The starting design was a nanobody modelled against a bacterial PilZ domain-containing protein. All structures here were predicted, and each effect on binding was a computational judgement of the interface, not a measurement.

Target: MSEPRLVPAPISISFSEADLDLENYEREFQSLSESDDDPIAQWLKLAKARGEASESDPVLLNLLVELHRKVDALEAFLKNETPKRVSLTTEEDIEGIGFEHFKLKQPALEVGKTYYGRIEMPVHPKRDVGVFFKAQSPTLAKFTRIHERDEKEWASYMTARERVLIRELREKKN

Starting nanobody: QVQLVESGGGLVQAGGSLRLSCAASGSISSNSRHGWYRQAPGKQRELVAAISSFGTTYYADSVKGRFTLSRDNAKNTVYLQMNSLKPEDTAVYYCNVQDDGDYWGQGTQVTVSS

Here is the predicted structure of the unmutated complex.
């Protein structure tokens, strides 16, 4: 039986059967697509549209945006205003990832069932990605729903992991 | 069991166009990812263009605006329209399909002369 192409990735996923609390999983899934609505990034986008940032150094503007993001994160931490997440029943380590798949290190899935899951992507800044997926085997899952931005970030991450694997194989051979 | 057959390669002058086709025989899930890769002599195989099972398209930066990927699900065929070809596009082009497996064609040569 053929398998999709997978590369090792040091990440994990939390998940539950979708039917367990579908309404709240759908609500969280939708809210996670809105994480790109960073207020300072939106403000800068609007200022650029009005021509107010056109003469500024883009490197400096990006640094100021990143500084503002760090201050906002610190303020939220100090105010104890971290994002609320739905509780999920299971957390498992991922053995490998593909463009539209992941494989768990341990059997934890029932074939044919649909799940809601959350993956903390190891990008800067760290970000949660919500996914719906269907079990193809007790360890292998295929995404059934993922936001387009998250799909693109996932594909970029998978490609980056593939380059790391290839480099390690070359160095080991040398 | 899936077999992929590429066609449409050949020799073309810089600035010209070619259209690659990838026909699949056998049973392919409608929820499959289709892609085109290329490999120049002495270089690593690189992803050129892909369309995910969700319909999201990807193009390598080196080909954006020049290459267009399309899919005809009724014919189980994926096309890569290559316009404004450059000598650096010279490579063997491979069709790839992924669903519950990972399938590759034999490759078709594209040569762009200056």
């Amino acid at each position: 039986m053929s398998e999709p192409r997978l590369v090792p990735a040091p990440i994990s996923i939390s998940f539950s059967e979708a039917d367990l609390d579908l309404e709240n999983y759908e609500r969280e899934f939708q809210s996670l697509s809105e994480s790109d609505d960073d207020p300072i990034a939106q403000w800068l986008k609007l200022a650029k549209a009005r021509g107010e940032a056109s003469e500024s150094d883009p490197v400096l503007l990006n640094l100021l945006v990143e500084l503002h993001r760090k201050v906002d994160a610190l303020e939220a931490f100090l105010k104890n205003e971290t994002p609320k997440r739905v509780s999920l029943t299971t957390e498992e380590d991922i053995e490998g990832i593909g463009f539209e798949h992941f494989k768990l290190k341990q059997p934890a899935l029932e074939v044919g069932k649909t799940y809601y899951g959350r993956i903390e992507m190891p990008v800067h800044p760290k970000r949660d990605v919500g996914v719906f997926f269907k079990a193809q085997s007790p360890t292998l899952a295929k995404f059934t729903r993922i936001h387009e931005r998250d799909e693109k970030e996932w594909a970029s991450y998978m490609t980056a992991r593939e380059r790391v694997l290839i480099r390690e194989l070359r160095e080991k051979k040398n | 069991q899936v077999q992929l057959v590429e066609s449409g390669g050949g020799l073309v002058q810089a600035g010209g166009s070619l259209r690659l086709s990838c026909a699949a025989s056998g049973s392919i899930s409608s929820n499959s990812r289709h892609g085109w890769y290329r490999q120049a002599p002495g270089k690593q195989r690189e992803l050129v263009a892909a369309i995910s099972s969700f319909g999201t398209t990807y193009y390598a930066d080196s080909v954006k605006g020049r290459f267009t990927l399309s899919r005809d699900n009724a014919k189980n065929t994926v096309y890569l329209q290559m316009n404004s070809l450059k000598p650096e596009d010279t490579a063997v082009y491979y069709c790839n399909v992924q669903d519950d497996g990972d399938y590759w064609g034999q490759g078709t040569q594209v040569t762009v002369s200056s």

Numbering runs sequentially along each chain, not by an antibody scheme. In CDR2, Ser52 and Thr56 hydrogen-bonded to the target's helical Glu151, Ser53 bonded to its loop residue Glu100, and Phe54 lay against its Glu100, Phe143, Thr144, Ile146 and Glu151. Arg33 of CDR1 rested on the target's Phe99, near the like charge of its Arg5. CDR3 met the target's N-terminus, where Asp100 paired backbones with Glu3 and Asp102 formed a salt bridge with Arg5. From the framework, Tyr37 bonded to that arginine and Gln44 touched the target's Ile166 and Arg170. Each design was built on, and compared with, the best so far, called the template.

Engineered into the template, Gly101 to Tyr in CDR3 loosened predicted binding. The glycine had only grazed the target's Ser2, Glu3 and Pro4, and the tyrosine found no lasting partner. Asp100 gained a hydrogen bond to the target's Gln136, but Tyr37 and Asp102 lost their polar links to Arg5, and Gln44 left Arg170. Glycine's flexibility may have helped the loop settle around the N-terminus.

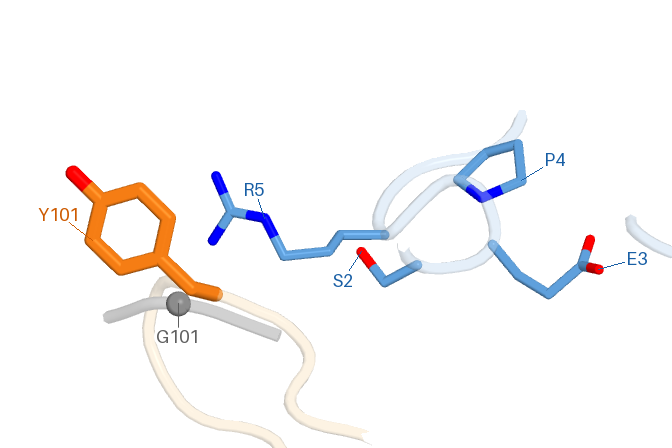
Gly101 to Tyr beside the target's Ser2, Glu3, Pro4 and Arg5, with the old side chain gray, the new one orange and target residues blue. The close-ups each come from a single predicted structure, whose polar contacts are dashed; some don't hold up in repeat predictions, and the text doesn't count them.

Predicted affinity for Ser52 to Thr with Tyr58 to Leu, both in CDR2, was severely compromised. Ser52 had bonded to the target's Glu151, while Tyr58 had no regular contact. The design could not be placed reliably, so no new contacts explained the loss.

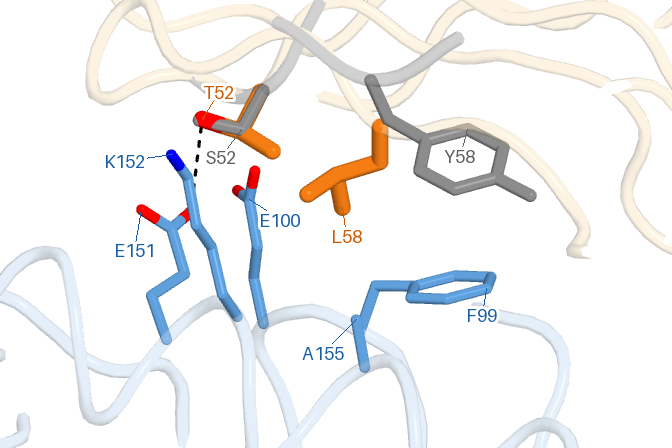
Ser52 to Thr and Tyr58 to Leu near the target's Phe99, Glu100, Glu151 and Lys152.

With Ser30 to Val in CDR1 and Ser52 to Thr, the binder was expected to hold the target far less firmly. Ser30 had been free of the target, and again no dependable pose emerged. Threonine keeps serine's hydroxyl but adds a methyl, which perhaps fitted poorly in this template, although it was never tested alone.

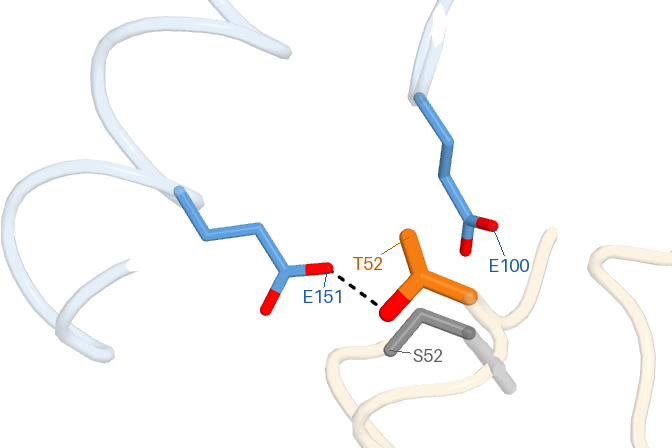
Ser52 to Thr beside the target's Glu100 and Glu151.

Due to Ser53 to Gly and Thr56 to Val, the modelled interaction was badly undermined. The binding mode became uncertain. Both replacements removed CDR2 hydroxyls, which had bonded to the target's Glu100 and Glu151 respectively, so the carboxylates plausibly lacked partners.

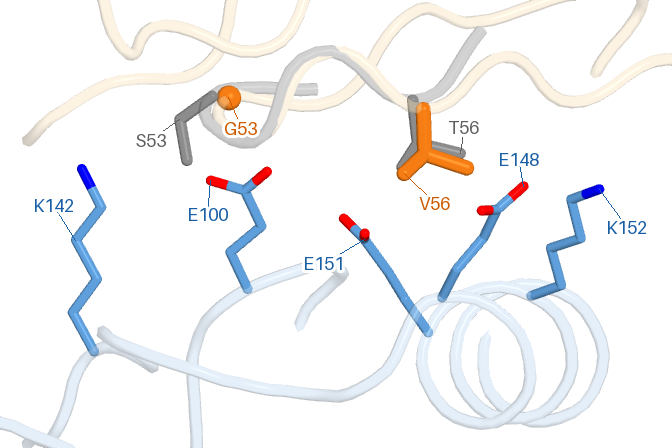
Ser53 to Gly and Thr56 to Val near the target's Glu100, Glu151 and Lys152.

The next design carried Ser53 to Lys and, in CDR3, Asp99 to Glu, and the predicted outcome was a decline. Lys53 kept the backbone bond to the target's Glu100 and reached the backbone of Phe143, but lost serine's side-chain bond and brought positive charge close to Lys142. Phe54 also slipped off Glu100. Residue 99 remained peripheral, and new links from Asp100 to the target's Gln136 and Lys142 evidently did not compensate.

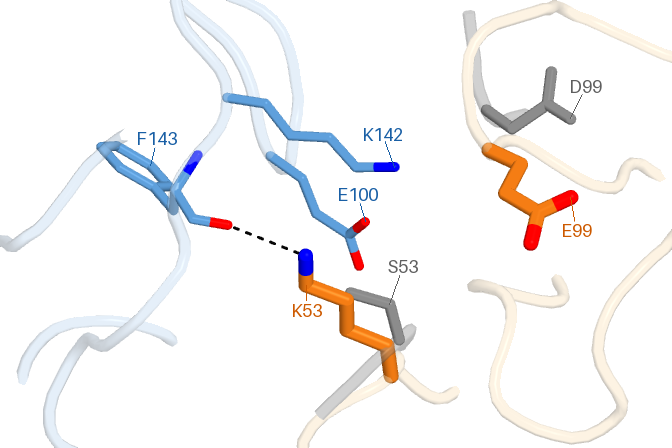
Ser53 to Lys and Asp99 to Glu with the target's Glu100, Lys142 and Phe143.

Introduced together, Ser52 to Arg, Phe54 to Tyr and Asp102 to Gln greatly loosened computed binding. No trustworthy complex resulted. Arginine might have crowded the space by the target's Glu151, tyrosine added a hydroxyl to a well-surrounded ring, and glutamine could not form the salt bridge to Arg5. Their shares could not be separated.

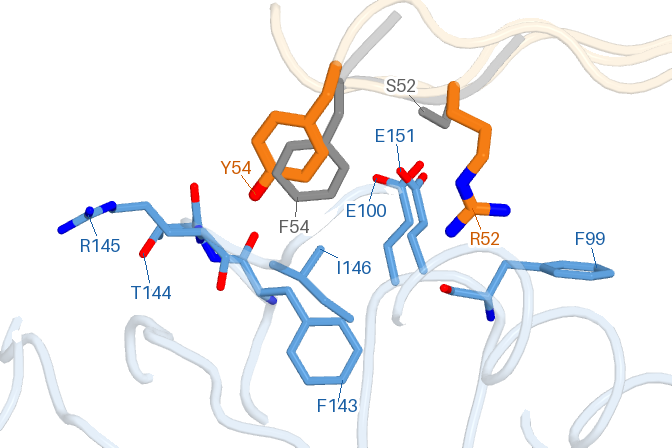
Phe54 to Tyr and Ser52 to Arg, overlaid on the template's pose, near the target's Glu100, Phe143, Ile146 and Glu151.

Expected affinity for Ser29 to Asp in CDR1 with Tyr58 to Leu was improved. Residue 29 stayed clear of the target, whereas Leu58, unlike the tyrosine, settled against the target's Lys152. Lysine's hydrocarbon stem suits an aliphatic neighbour, making Leu58 the likelier contributor, though it was not isolated. This design became the template.

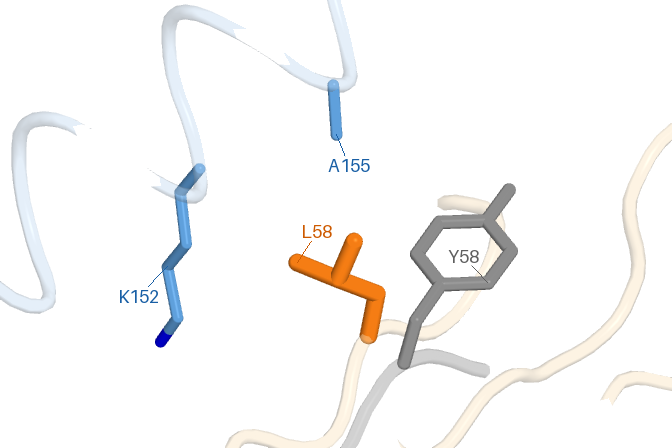
Tyr58 to Leu beside the target's Lys152 and Ala155.

With Arg33 to Thr, Ser52 to Asn and Leu58 to Val, the binder's predicted hold was much weaker. Its position could not be established. Shorter side chains at 33 and 58 may have fallen short of the target's Phe99 and Lys152, and asparagine replaced the hydroxyl that had served Glu151.

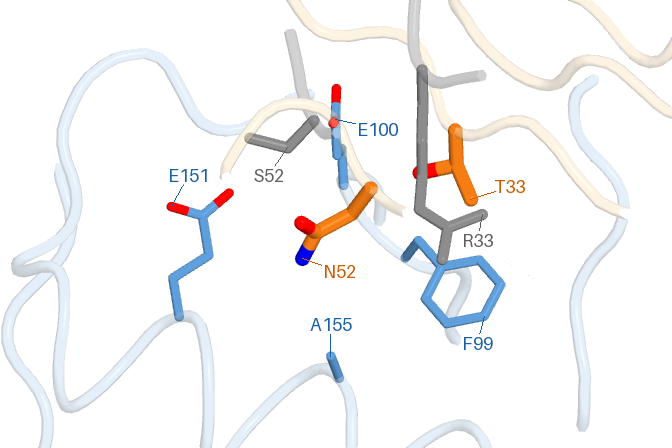
Ser52 to Asn and Arg33 to Thr near the target's Phe99, Glu100 and Glu151.

Due to Phe54 to Ser and Asp102 to Trp, the computed interaction was heavily undermined. The model offered no convincing arrangement. Serine probably left too little nonpolar surface against the target's Thr144 and its neighbours, while tryptophan put a bulky, uncharged ring where an acid had paired with Arg5.

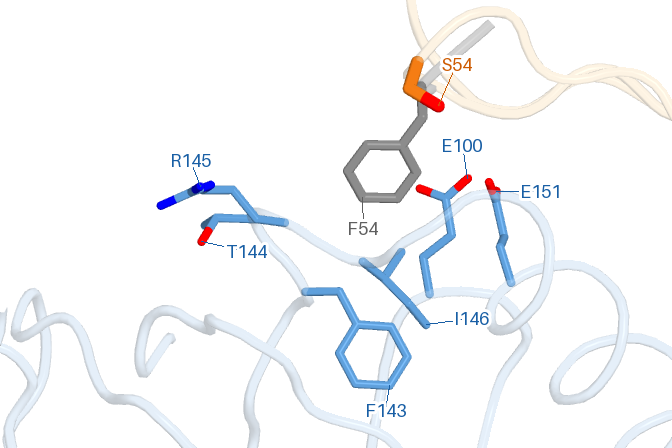
Phe54 to Ser, overlaid on the template's pose, among the target's Phe143, Thr144, Ile146 and Glu151.

A single replacement followed, Arg33 to Phe, and the predicted result was an improvement. The ring kept the contact with the target's Phe99 and extended to Glu100, while Leu58 now also reached Ala155. An aromatic partner probably suited Phe99 better, and it removed a positive charge that had started out near the target's Arg5. Phe33 was carried forward.

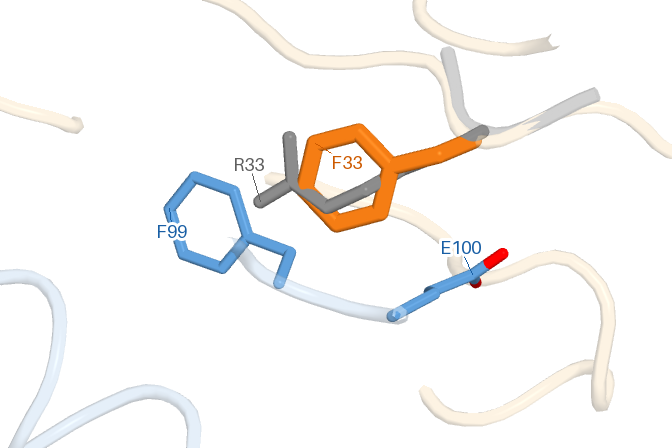
Arg33 to Phe beside the target's Phe99 and Glu100.

Built into this template, Phe54 to Tyr and Asp100 to Phe sharply loosened predicted binding. Asp100 had made backbone bonds to the target's Ser2 and Glu3, which a large ring might disturb indirectly. Tyr54 had now appeared in two designs without a credible pose, suggesting an unwelcome hydroxyl, but always alongside other replacements.

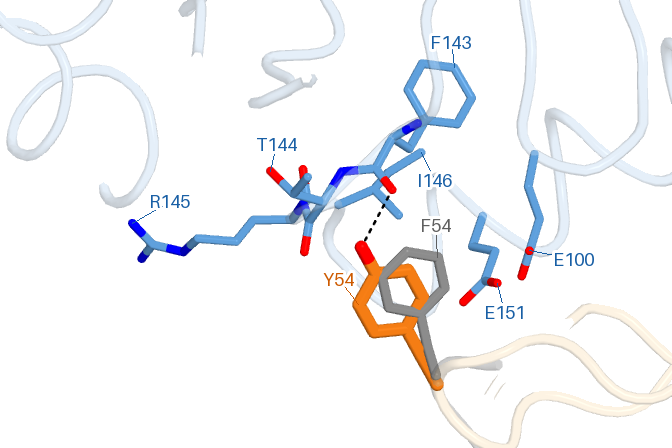
Phe54 to Tyr among the target's Glu100, Phe143, Thr144, Ile146 and Glu151.

Computed affinity for Asn31 to Asp in CDR1, Phe33 to Tyr and Leu58 to Phe was compromised. Residue 31 stayed out of contact. Tyr33 retained the target's Phe99 but lost Glu100, while Phe58 added Glu151 to its contacts with Lys152 and Ala155. In CDR3, Asp100 lost its bond to the target's Ser2 and Asp102 no longer lay against Arg5. The larger side chains may have shifted the binder at the N-terminal contacts' expense.

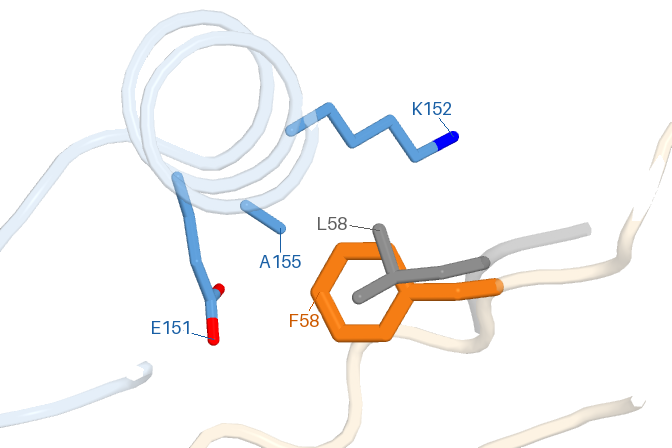
Leu58 to Phe beside the target's Glu151, Lys152 and Ala155.

With Ser52 to Thr, Phe54 to Leu and Thr57 to Leu, all in CDR2, the binder was predicted to hold the target more firmly. Thr52 kept the hydrogen bond to the target's Glu151 and added packing against both it and Glu100. Leu54 covered less than phenylalanine had, retaining Thr144 and Glu151. Residue 57 still only brushed Lys152, and Leu58 gained the target's Phe99. Threonine had fared badly beside Phe54, so the smaller leucine perhaps made room for it, although residue 33 also differed by now. All three replacements entered the template.

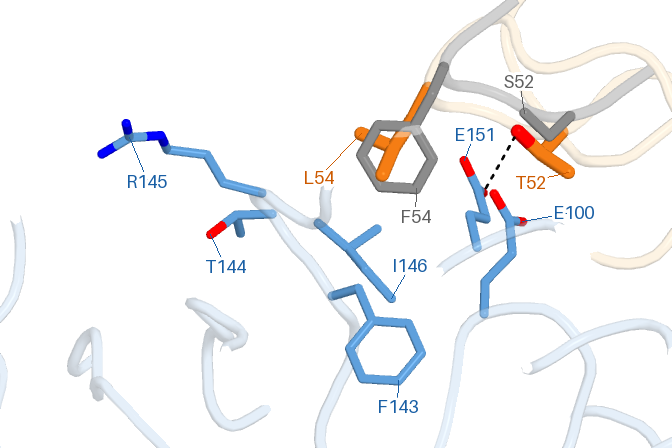
Phe54 to Leu and Ser52 to Thr near the target's Glu100, Thr144 and Glu151.

Due to Phe33 to Trp, Thr52 to Val and Leu58 to Arg, the expected interaction was deeply undermined. No pose was well supported. Valine matched threonine's shape but could not bond to the target's Glu151, arginine risked repulsion from Lys152, and tryptophan may have been too large beside Phe99.

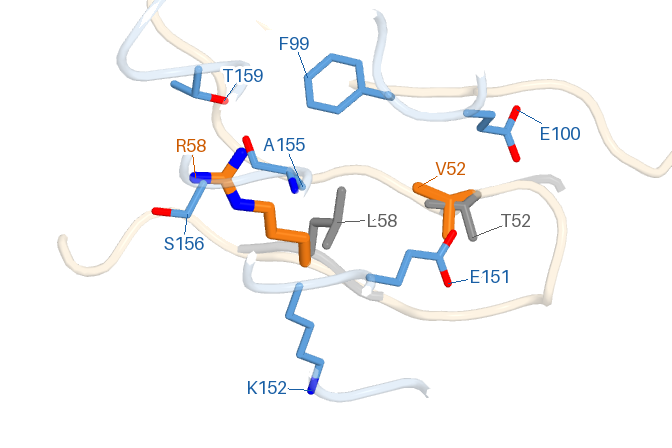
Leu58 to Arg and Thr52 to Val, overlaid on the template's pose, near the target's Phe99, Glu151 and Lys152.

Thr56 to Ile was made alone, and the outcome for predicted binding was a steep decline. Isoleucine still lay against the target's Glu151 and Lys152 and even reached Glu148, but the hydrogen bond to Glu151 was gone. Asp100 also lost its backbone pairing with the target's Glu3. Extra nonpolar contact apparently could not replace a hydroxyl on this charged helix face, consistent with the earlier valine.

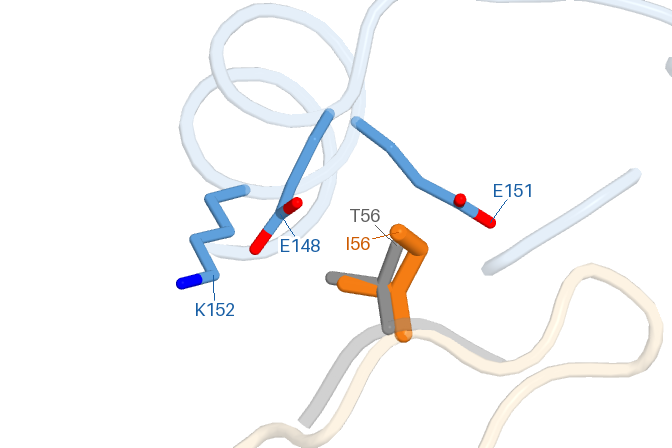
Thr56 to Ile beside the target's Glu148, Glu151 and Lys152.

Engineered into the template, Phe33 to Leu, Thr56 to His and Leu57 to Val markedly loosened modelled binding. The docking was too uncertain to read. Leucine gave up the aromatic contact with the target's Phe99, and histidine probably could not reproduce threonine's short reach to Glu151. Residue 57 had had little contact to lose.

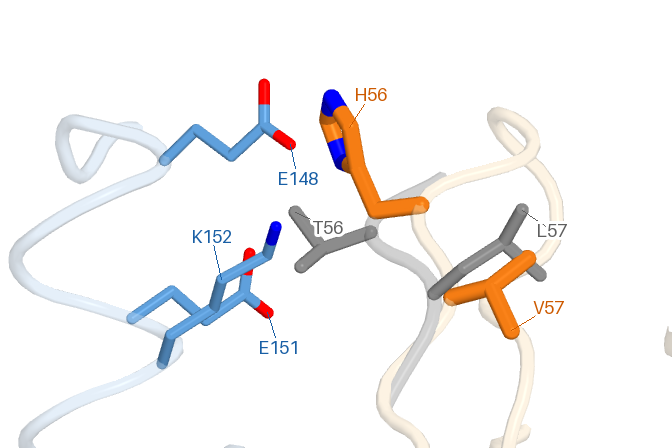
Thr56 to His and Leu57 to Val, overlaid on the template's pose, near the target's Glu148, Glu151 and Lys152.

The best design carried Asp29, Phe33, Thr52, Leu54, Leu57 and Leu58. It had a confidently modelled interface and was predicted to bind far better than the start.

Final nanobody: QVQLVESGGGLVQAGGSLRLSCAASGSIDSNSFHGWYRQAPGKQRELVAAITSLGTLLYADSVKGRFTLSRDNAKNTVYLQMNSLKPEDTAVYYCNVQDDGDYWGQGTQVTVSS

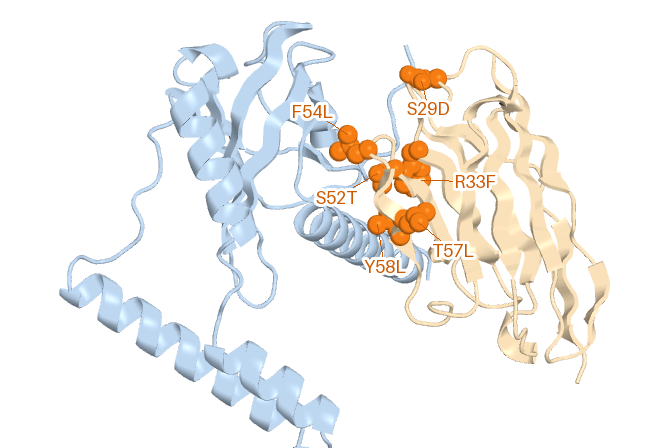
The whole final complex, with the target pale blue, the binder pale orange and side chains differing from the start as orange spheres.

For this target, the predictions favored small hydroxyl side chains at binder positions 52, 53 and 56, bonding to the target's Glu100 and Glu151, with Thr56 the best supported. Around them they favored nonpolar packing: Phe33 on the target's Phe99, Leu58 across Phe99, Lys152 and Ala155, and Leu54 against Thr144, accompanied by Thr52. They also favored keeping the hold on the target's N-terminus through Tyr37, Asp100, Gly101 and Asp102. They disfavored bulky rings in that CDR3 stretch and losing the CDR2 hydroxyls. Less certainly, since these replacements came in groups, they disfavored polar residues at 54 and positive charges near the target's Lys142 or Lys152.